Side-chain substitutions in a minibinder against ribosomal protein uL23

The starting design is a helical minibinder of 94 residues that lays its first helix against uL23, a protein of the large subunit of the bacterial ribosome. All structures and binding effects described here are predicted by computation; none was measured in a laboratory.

Target sequence: MSKPLHEILERPVITEKSVKLSQAGRYTFRCKTSANKIEIKAAIETVYEVEVANVNTLIMKGKTKQVGRARKGRTSDYKKAIVTLAPDAKATRLKEIFEGA

Starting binder sequence: SRRRRLRRRIRAAYREVLFAAYVSIARLEPGDRRRLRRLVEELVRAAGGSEEIAEAILRLARDLARRKGPDYAAILRMSIEAVEEYLALIRAMQ

In silico complex, binder last:
Amino acid sequence: MSKPLHEILERPVITEKSVKLSQAGRYTFRCKTSANKIEIKAAIETVYEVEVANVNTLIMKGKTKQVGRARKGRTSDYKKAIVTLAPDAKATRLKEIFEGA
Amino acid sequence: SRRRRLRRRIRAAYREVLFAAYVSIARLEPGDRRRLRRLVEELVRAAGGSEEIAEAILRLARDLARRKGPDYAAILRMSIEAVEEYLALIRAMQ
């Protein structure tokens, strides 16, 4: 692992679509744009103790947010990752996050 | 309703606590890892959360972040922020 885990994984992406994907063993995360598929796979395998079969990624453009003329208010770009677990993976921790208790 | 929307936000924040905590746990030394993991597992067994257990997680995470130096502070920042948000929402519900 070349990067610390918190420099790879930012947060889960929890929507109606991602929850439905989780039922098929596919879990969606927001990652740093600098993280590559190999790093994301290793991070998920380490954190959740599961075997990952595949990682698909897509860059998502940040949204503009205005706070008066002084601005700031740009959200950062992020990498969306859909992580597909191996068929026999025990995804207990991930299911707790995406499907709730 | 307003109460229903707040419940949905609480559930989302709870999920972020679990996510952040597992990421932090993976980076902690074994003894500290075990301490934090035990509390997270208790939180899960409380059927979607507990203010008391979340407060215990926050206290432990803050203590570790203070005593173990800036690397630990960086590791635990995500968890501390997630638990703070969760607790704020829980308290707003009351």

Along helix 1, binder R15 lies against target I14 and I97 and hydrogen-bonds to the I97 backbone, while binder E16 forms a salt bridge with target R11. Binder L18, F19, Y22, V23 and A26 face a largely nonpolar stretch that includes target P12, F29, V47, Y48 and I97, and binder R27 reaches target P4 and L5. From helix 2, binder V44 touches target E96, and binder R37 sits near the like charge of target R93. Each round is compared with the parent sequence, the best design up to that point.

Round 1 makes the binder substitutions F19V and I75P. F19 rests on target L9, E10, R11, P12 and F29, whereas I75, in helix 4, has no consistent contact. Predicted binding is improved, and the variant becomes the parent sequence. V19 only grazes target R11, P12, I14 and I97, and P75 finds no steady partner. The binder shifts: its Y22 gains target V47 and moves its hydrogen bond from E96 to R93, its V23 meets target R11, and it loses the E16 salt bridge and the A26 packing. These contacts do not readily explain the gain, which could come from either substitution.

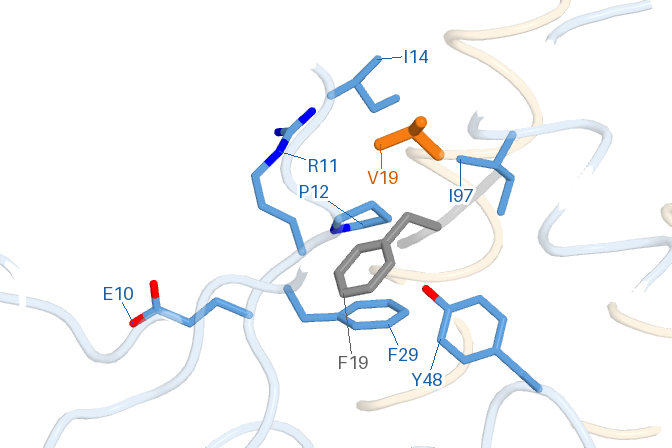
F19V, with the old side chain in gray, the new one in orange, and target residues including R11, P12, F29 and I97 in blue. Each close-up shows one of several predicted models, with close polar atoms joined by dashes; the text follows the consensus of the predictions, so the two can differ.

Round 2 pairs L18H with V19K. L18 lies against target E96 and I97, and V19 lightly touches target R11, P12, I14 and I97. The modelled interaction gets much weaker, and the binder can no longer be placed reliably. Polar groups probably suit this greasy patch poorly, and lysine may also be repelled by target R11.

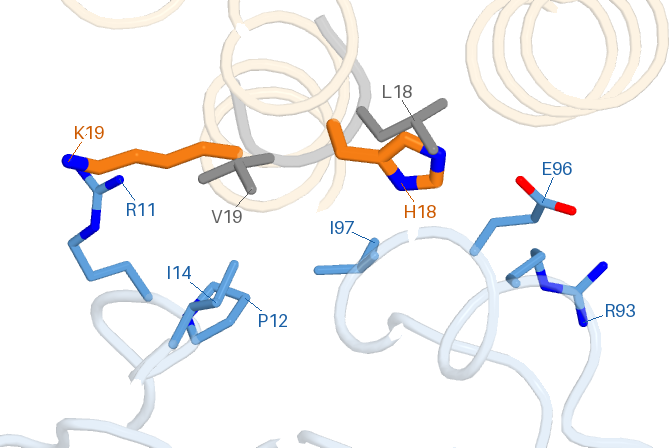
L18H and V19K, laid onto the parent's pose beside target R11, P12, E96 and I97.

In round 3, V19M replaces the same loosely seated valine, and Y22L replaces a tyrosine that contacts target V47 and Y48 and hydrogen-bonds to R93. The result is a large predicted loss, with no dependable bound structure. Leucine offers neither a flat ring nor a hydrogen-bonding group, which may matter, although the flexible methionine could share the blame.

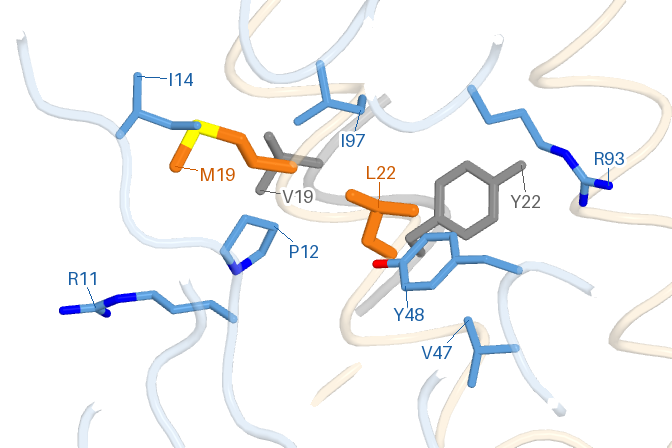
V19M and Y22L near target P12, V47, Y48 and R93.

Round 4 introduces L18P and A26G. L18 contacts target E96 and I97, while A26 brushes target L5, H6 and V47. Predicted binding is sharply reduced, and no clear pose emerges. A likely cause is damage to helix 1 itself, since proline in mid-helix breaks the backbone hydrogen bonding and glycine makes a helix easier to unwind.

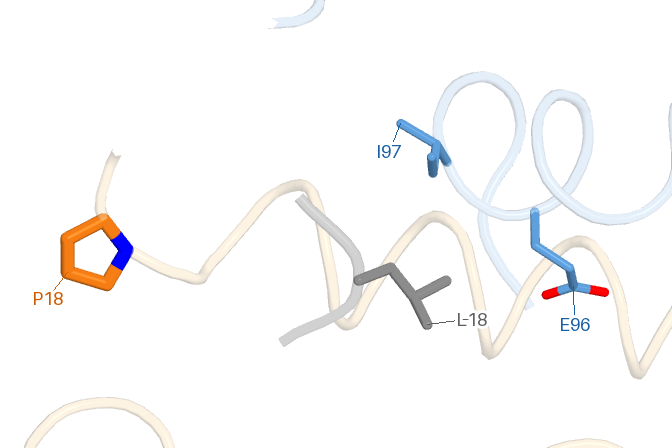
L18P, laid onto the parent's pose next to target E96 and I97.

V23Y and V44Y make up round 5. V23 touches target R11, and V44 touches target E96. The pair is predicted to diminish binding greatly, leaving the binder's position uncertain. One or both sites may lack room for a ring so much larger than valine.

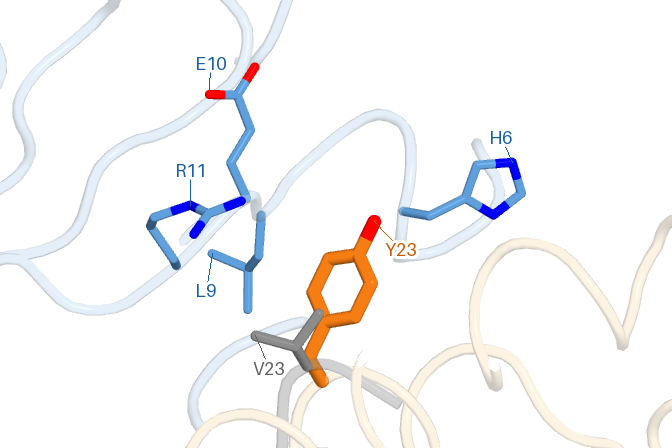
V23Y with target H6, L9, E10 and R11.

Round 6 tests Y14R and E41Y. Y14 hydrogen-bonds to target E96 and leans on A101; binder E41 forms a salt bridge with target R93 but also lies near the like charge of target E49. A large predicted loss follows, without a trustworthy pose, so the round 1 variant remains the parent sequence. Arginine could in principle pair with target E96, but any such benefit seems outweighed by giving up the existing contacts.

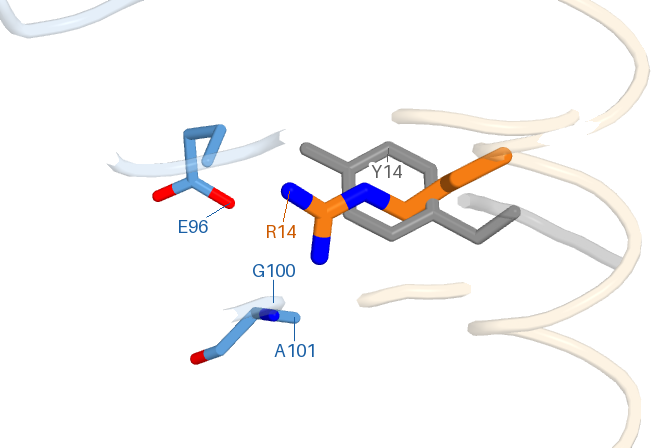
Y14R, laid onto the parent's pose near target E96, G100 and A101.

Round 7 combines Y22H and R27Q. Y22 sits against target V47, Y48 and R93, with a hydrogen bond to the last, and R27 rests on target H6. These substitutions are predicted to boost binding substantially, and both enter the parent sequence. H22 keeps contact with target Y48 and R93, while Q27 lies against target L5 and hydrogen-bonds to its backbone and to H6. The pose shifts again, restoring the salt bridge from binder E16 to target R11 and bringing binder R15 onto target A101. Binder Y14, L18 and V23 lose their packing with target A101, E96 and R11, respectively. Glutamine's amide, both donor and acceptor, plausibly anchors this end of the helix, and the smaller ring may help it settle, but the effects cannot be separated.

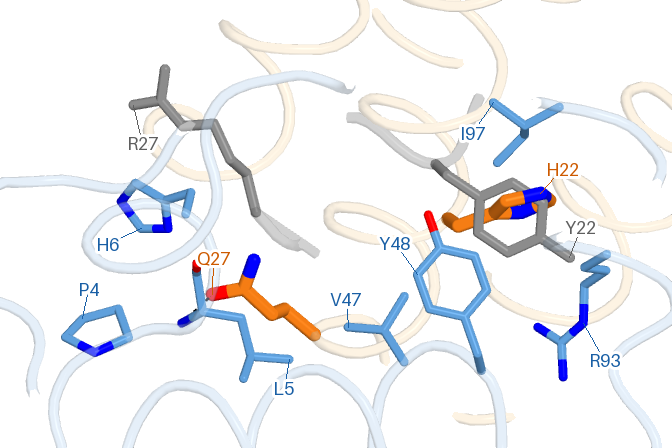
Y22H and R27Q among target L5, H6, Y48 and R93.

Round 8 makes V23A and P75S. In the new pose, V23 nestles among target L5, H6, L9 and V47, and P75 touches target H6. Predicted binding is greatly reduced, and the complex is poorly defined. Alanine probably leaves the nonpolar hollow underfilled, and serine may give up the contact made by the proline ring.

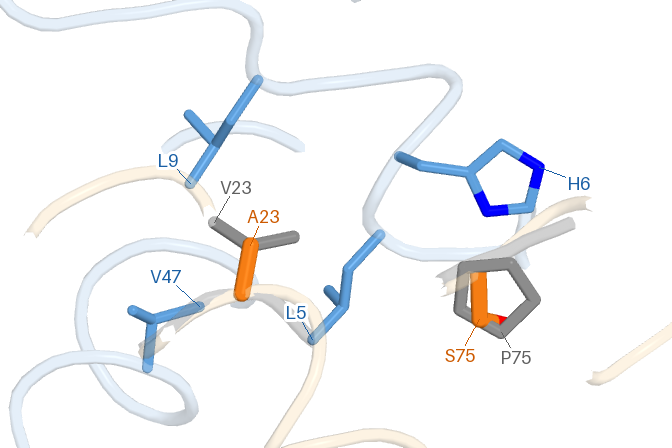
V23A and P75S with target L5, H6, L9 and V47.

In round 9 the substitutions are E16L and V23F. E16 is salt-bridged to target R11, and V23 occupies the hollow just described. The modelled interaction becomes far weaker, with no settled arrangement of the chains. Leucine cannot form the salt bridge, and phenylalanine may be too bulky for the hollow; either could account for the loss.

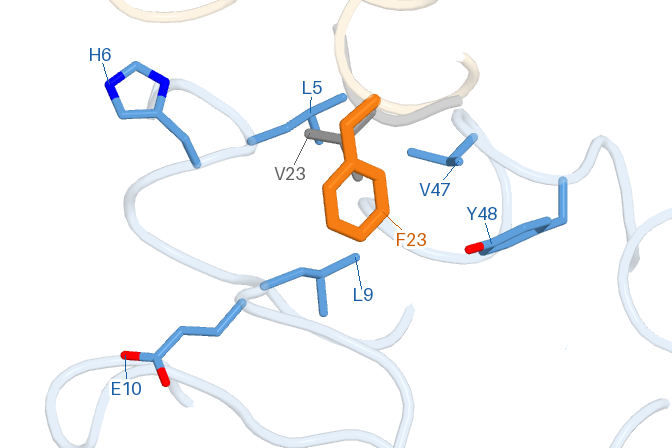
V23F beside target L5, H6, L9 and V47.

Round 10 brings R15K and L18M. R15 stretches across target I14, I97 and A101 and hydrogen-bonds to the I97 backbone, while L18 also contacts I97. Although both changes are conservative, the predicted loss is large and no reliable pose remains. Charge alone may be insufficient at position 15, where arginine offers a broad, flat hydrogen-bonding group, or methionine may fit less well than leucine.

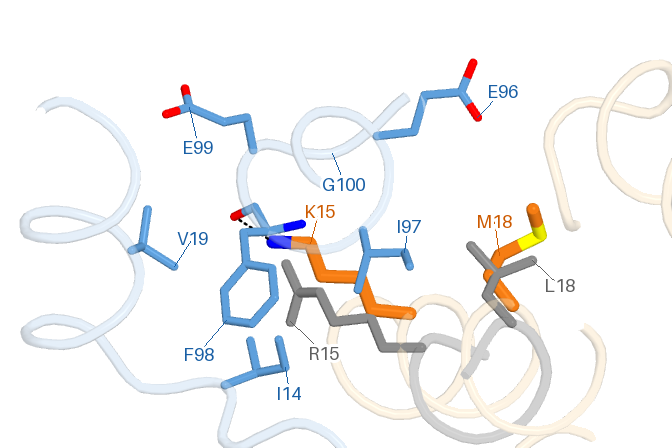
R15K and L18M near target I14, E96, I97 and G100.

Round 11 joins R15L to H22V, replacing the arginine bonded to the backbone of target I97 and the histidine lying on target Y48 and R93. This variant is predicted to bind far more weakly and cannot be positioned with confidence. The likely costs are the missing backbone hydrogen bond and the loss of a ring against Y48.

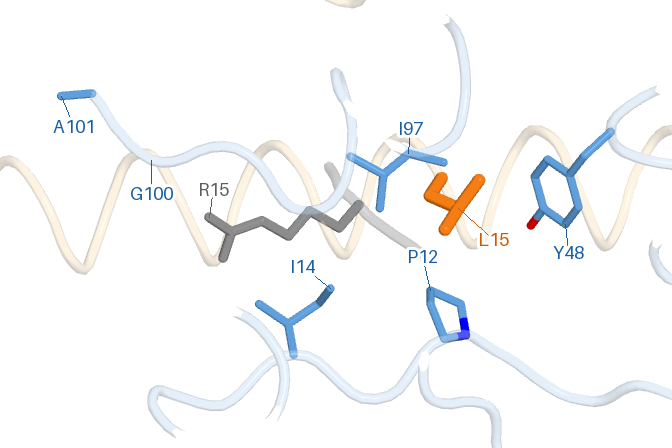
R15L with target P12, I14, I97 and A101.

Round 12 uses methionine twice, in R15M and V23M. R15 spans target I14, I97 and A101, and V23 meets target L5, H6, L9 and V47. Predicted binding drops steeply, leaving no dependable contacts to inspect. Methionine mimics arginine's nonpolar stem but cannot donate its hydrogen bond, and it may be too long for position 23.

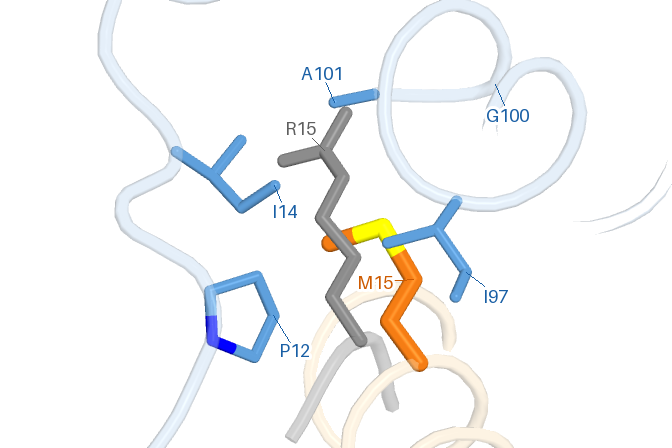
R15M beside target I14, I97, G100 and A101.

In round 13, L18V and V23L alter the leucine on target I97 and the valine in the hollow by target L5 and V47. The modelled interaction gets much weaker, and the placement is again uncertain. Because the binder's overall composition stays the same, the result suggests that size and shape matter at these sites beyond hydrophobicity alone.

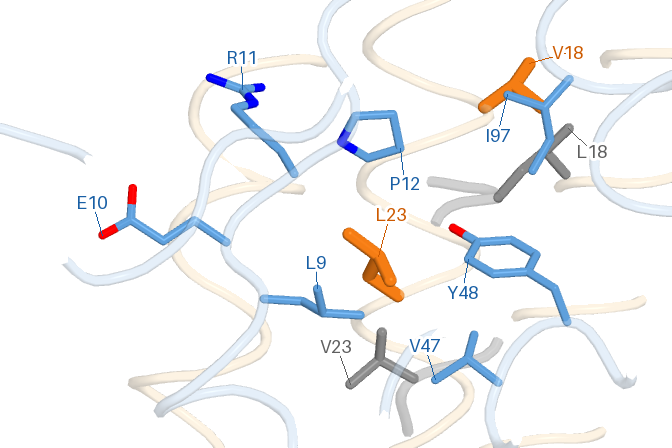
L18V and V23L among target L9, V47, Y48 and I97.

Round 14 tries R15Y with V19E. R15 holds the backbone of target I97, and V19 now sits against target P12, F29 and I97. The pair is predicted to diminish binding severely, with no convincing pose, and the round 7 variant stays the parent sequence. Burying a carboxylate among nonpolar residues is probably costly, and tyrosine may not reproduce the arginine's hydrogen bond.

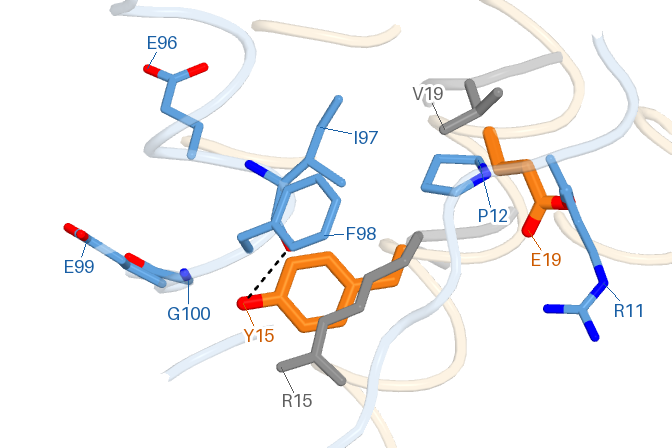
R15Y and V19E near target R11, P12, E96 and I97.

Round 15 makes A12Q and V19F. A12 has no lasting contact with the target, and V19 touches target P12, F29 and I97. The predicted gain is large, and both substitutions are carried forward. Q12 reaches target I14, while F19 keeps the valine's partners and adds target L9, E10, R11 and Y48. Binder E16, V23 and V44 lose their packing with target R11, L9 and E96, respectively, though the E16 salt bridge persists. The ring probably covers this broad surface better than valine does in the present pose. Yet round 1 removed the same ring and also gave a predicted gain. Neither round isolates position 19, so the accompanying substitutions or the changed surroundings may explain the difference.

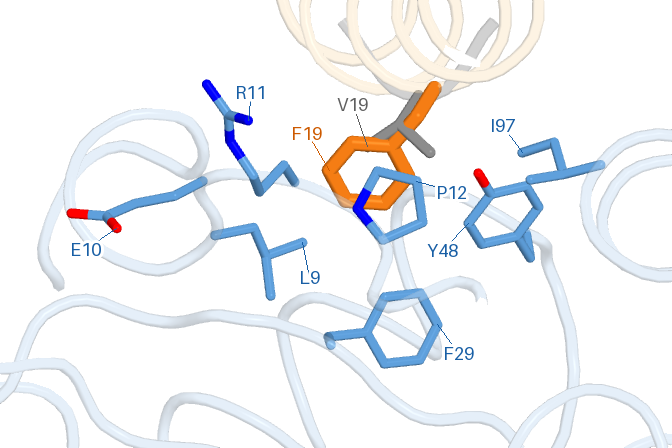
V19F with target L9, E10, R11, P12, F29, Y48 and I97.

Round 16 pairs Q27F with A74G. Q27 hydrogen-bonds to the backbone of target L5 and to H6, and A74, in helix 4, just grazes target H6. Predicted binding is much reduced, and the parent sequence is kept. F27 makes no steady contact and G74 still only skims H6; binder V23 loses target V47, while binder V44 regains target E96. The missing amide hydrogen bonds are a plausible cause, though glycine may also loosen helix 4.

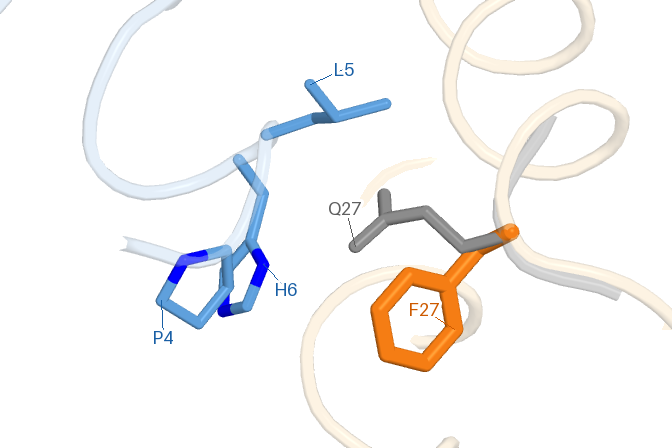
Q27F next to target P4, L5 and H6.

The best design of the series is the round 15 variant, which differs from the start by A12Q, Y22H, R27Q and I75P. Its predicted binding is far stronger than that of the starting design, and its interface is modelled with confidence. In it, binder H22 hydrogen-bonds to target Y48 and also touches R93 and I97, and binder M78 rests on target E10.

Best binder sequence: SRRRRLRRRIRQAYREVLFAAHVSIAQLEPGDRRRLRRLVEELVRAAGGSEEIAEAILRLARDLARRKGPDYAAPLRMSIEAVEEYLALIRAMQ

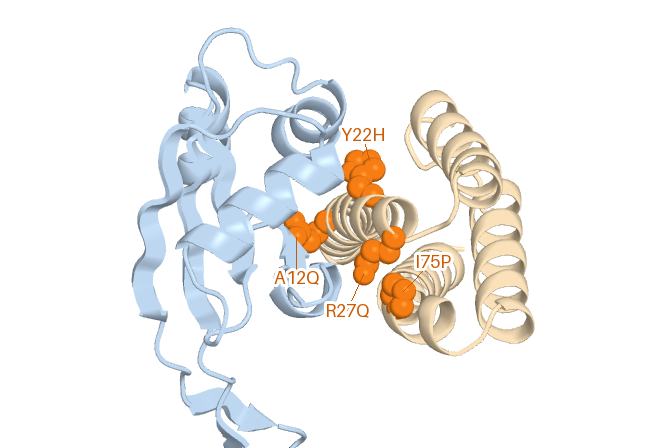
The whole final complex, with the target in pale blue, the binder in pale orange, and side chains that differ from the start as orange spheres.

The predictions favor a binder whose first helix presents a closely fitted nonpolar center with hydrogen bonds at either end. Because the substitutions came in pairs, each individual preference is an inference. In the center, the favored residues are leucine at 18 against target I97, phenylalanine at 19 over target P12 and F29, histidine at 22 beside target Y48 and R93, and valine at 23 by target L5 and V47. At the ends, arginine at 15 and glutamine at 27 bond to the target backbone at I97 and L5. Binder E16 adds a salt bridge to target R11, while binder Q12 and P75 make edge contacts with target I14 and H6. The predictions disfavor charge at 19, anything larger or smaller than valine at 23, an aliphatic residue in place of the ring at 22, loss of the hydrogen-bonding groups at 15 and 27, and proline or glycine within helix 1.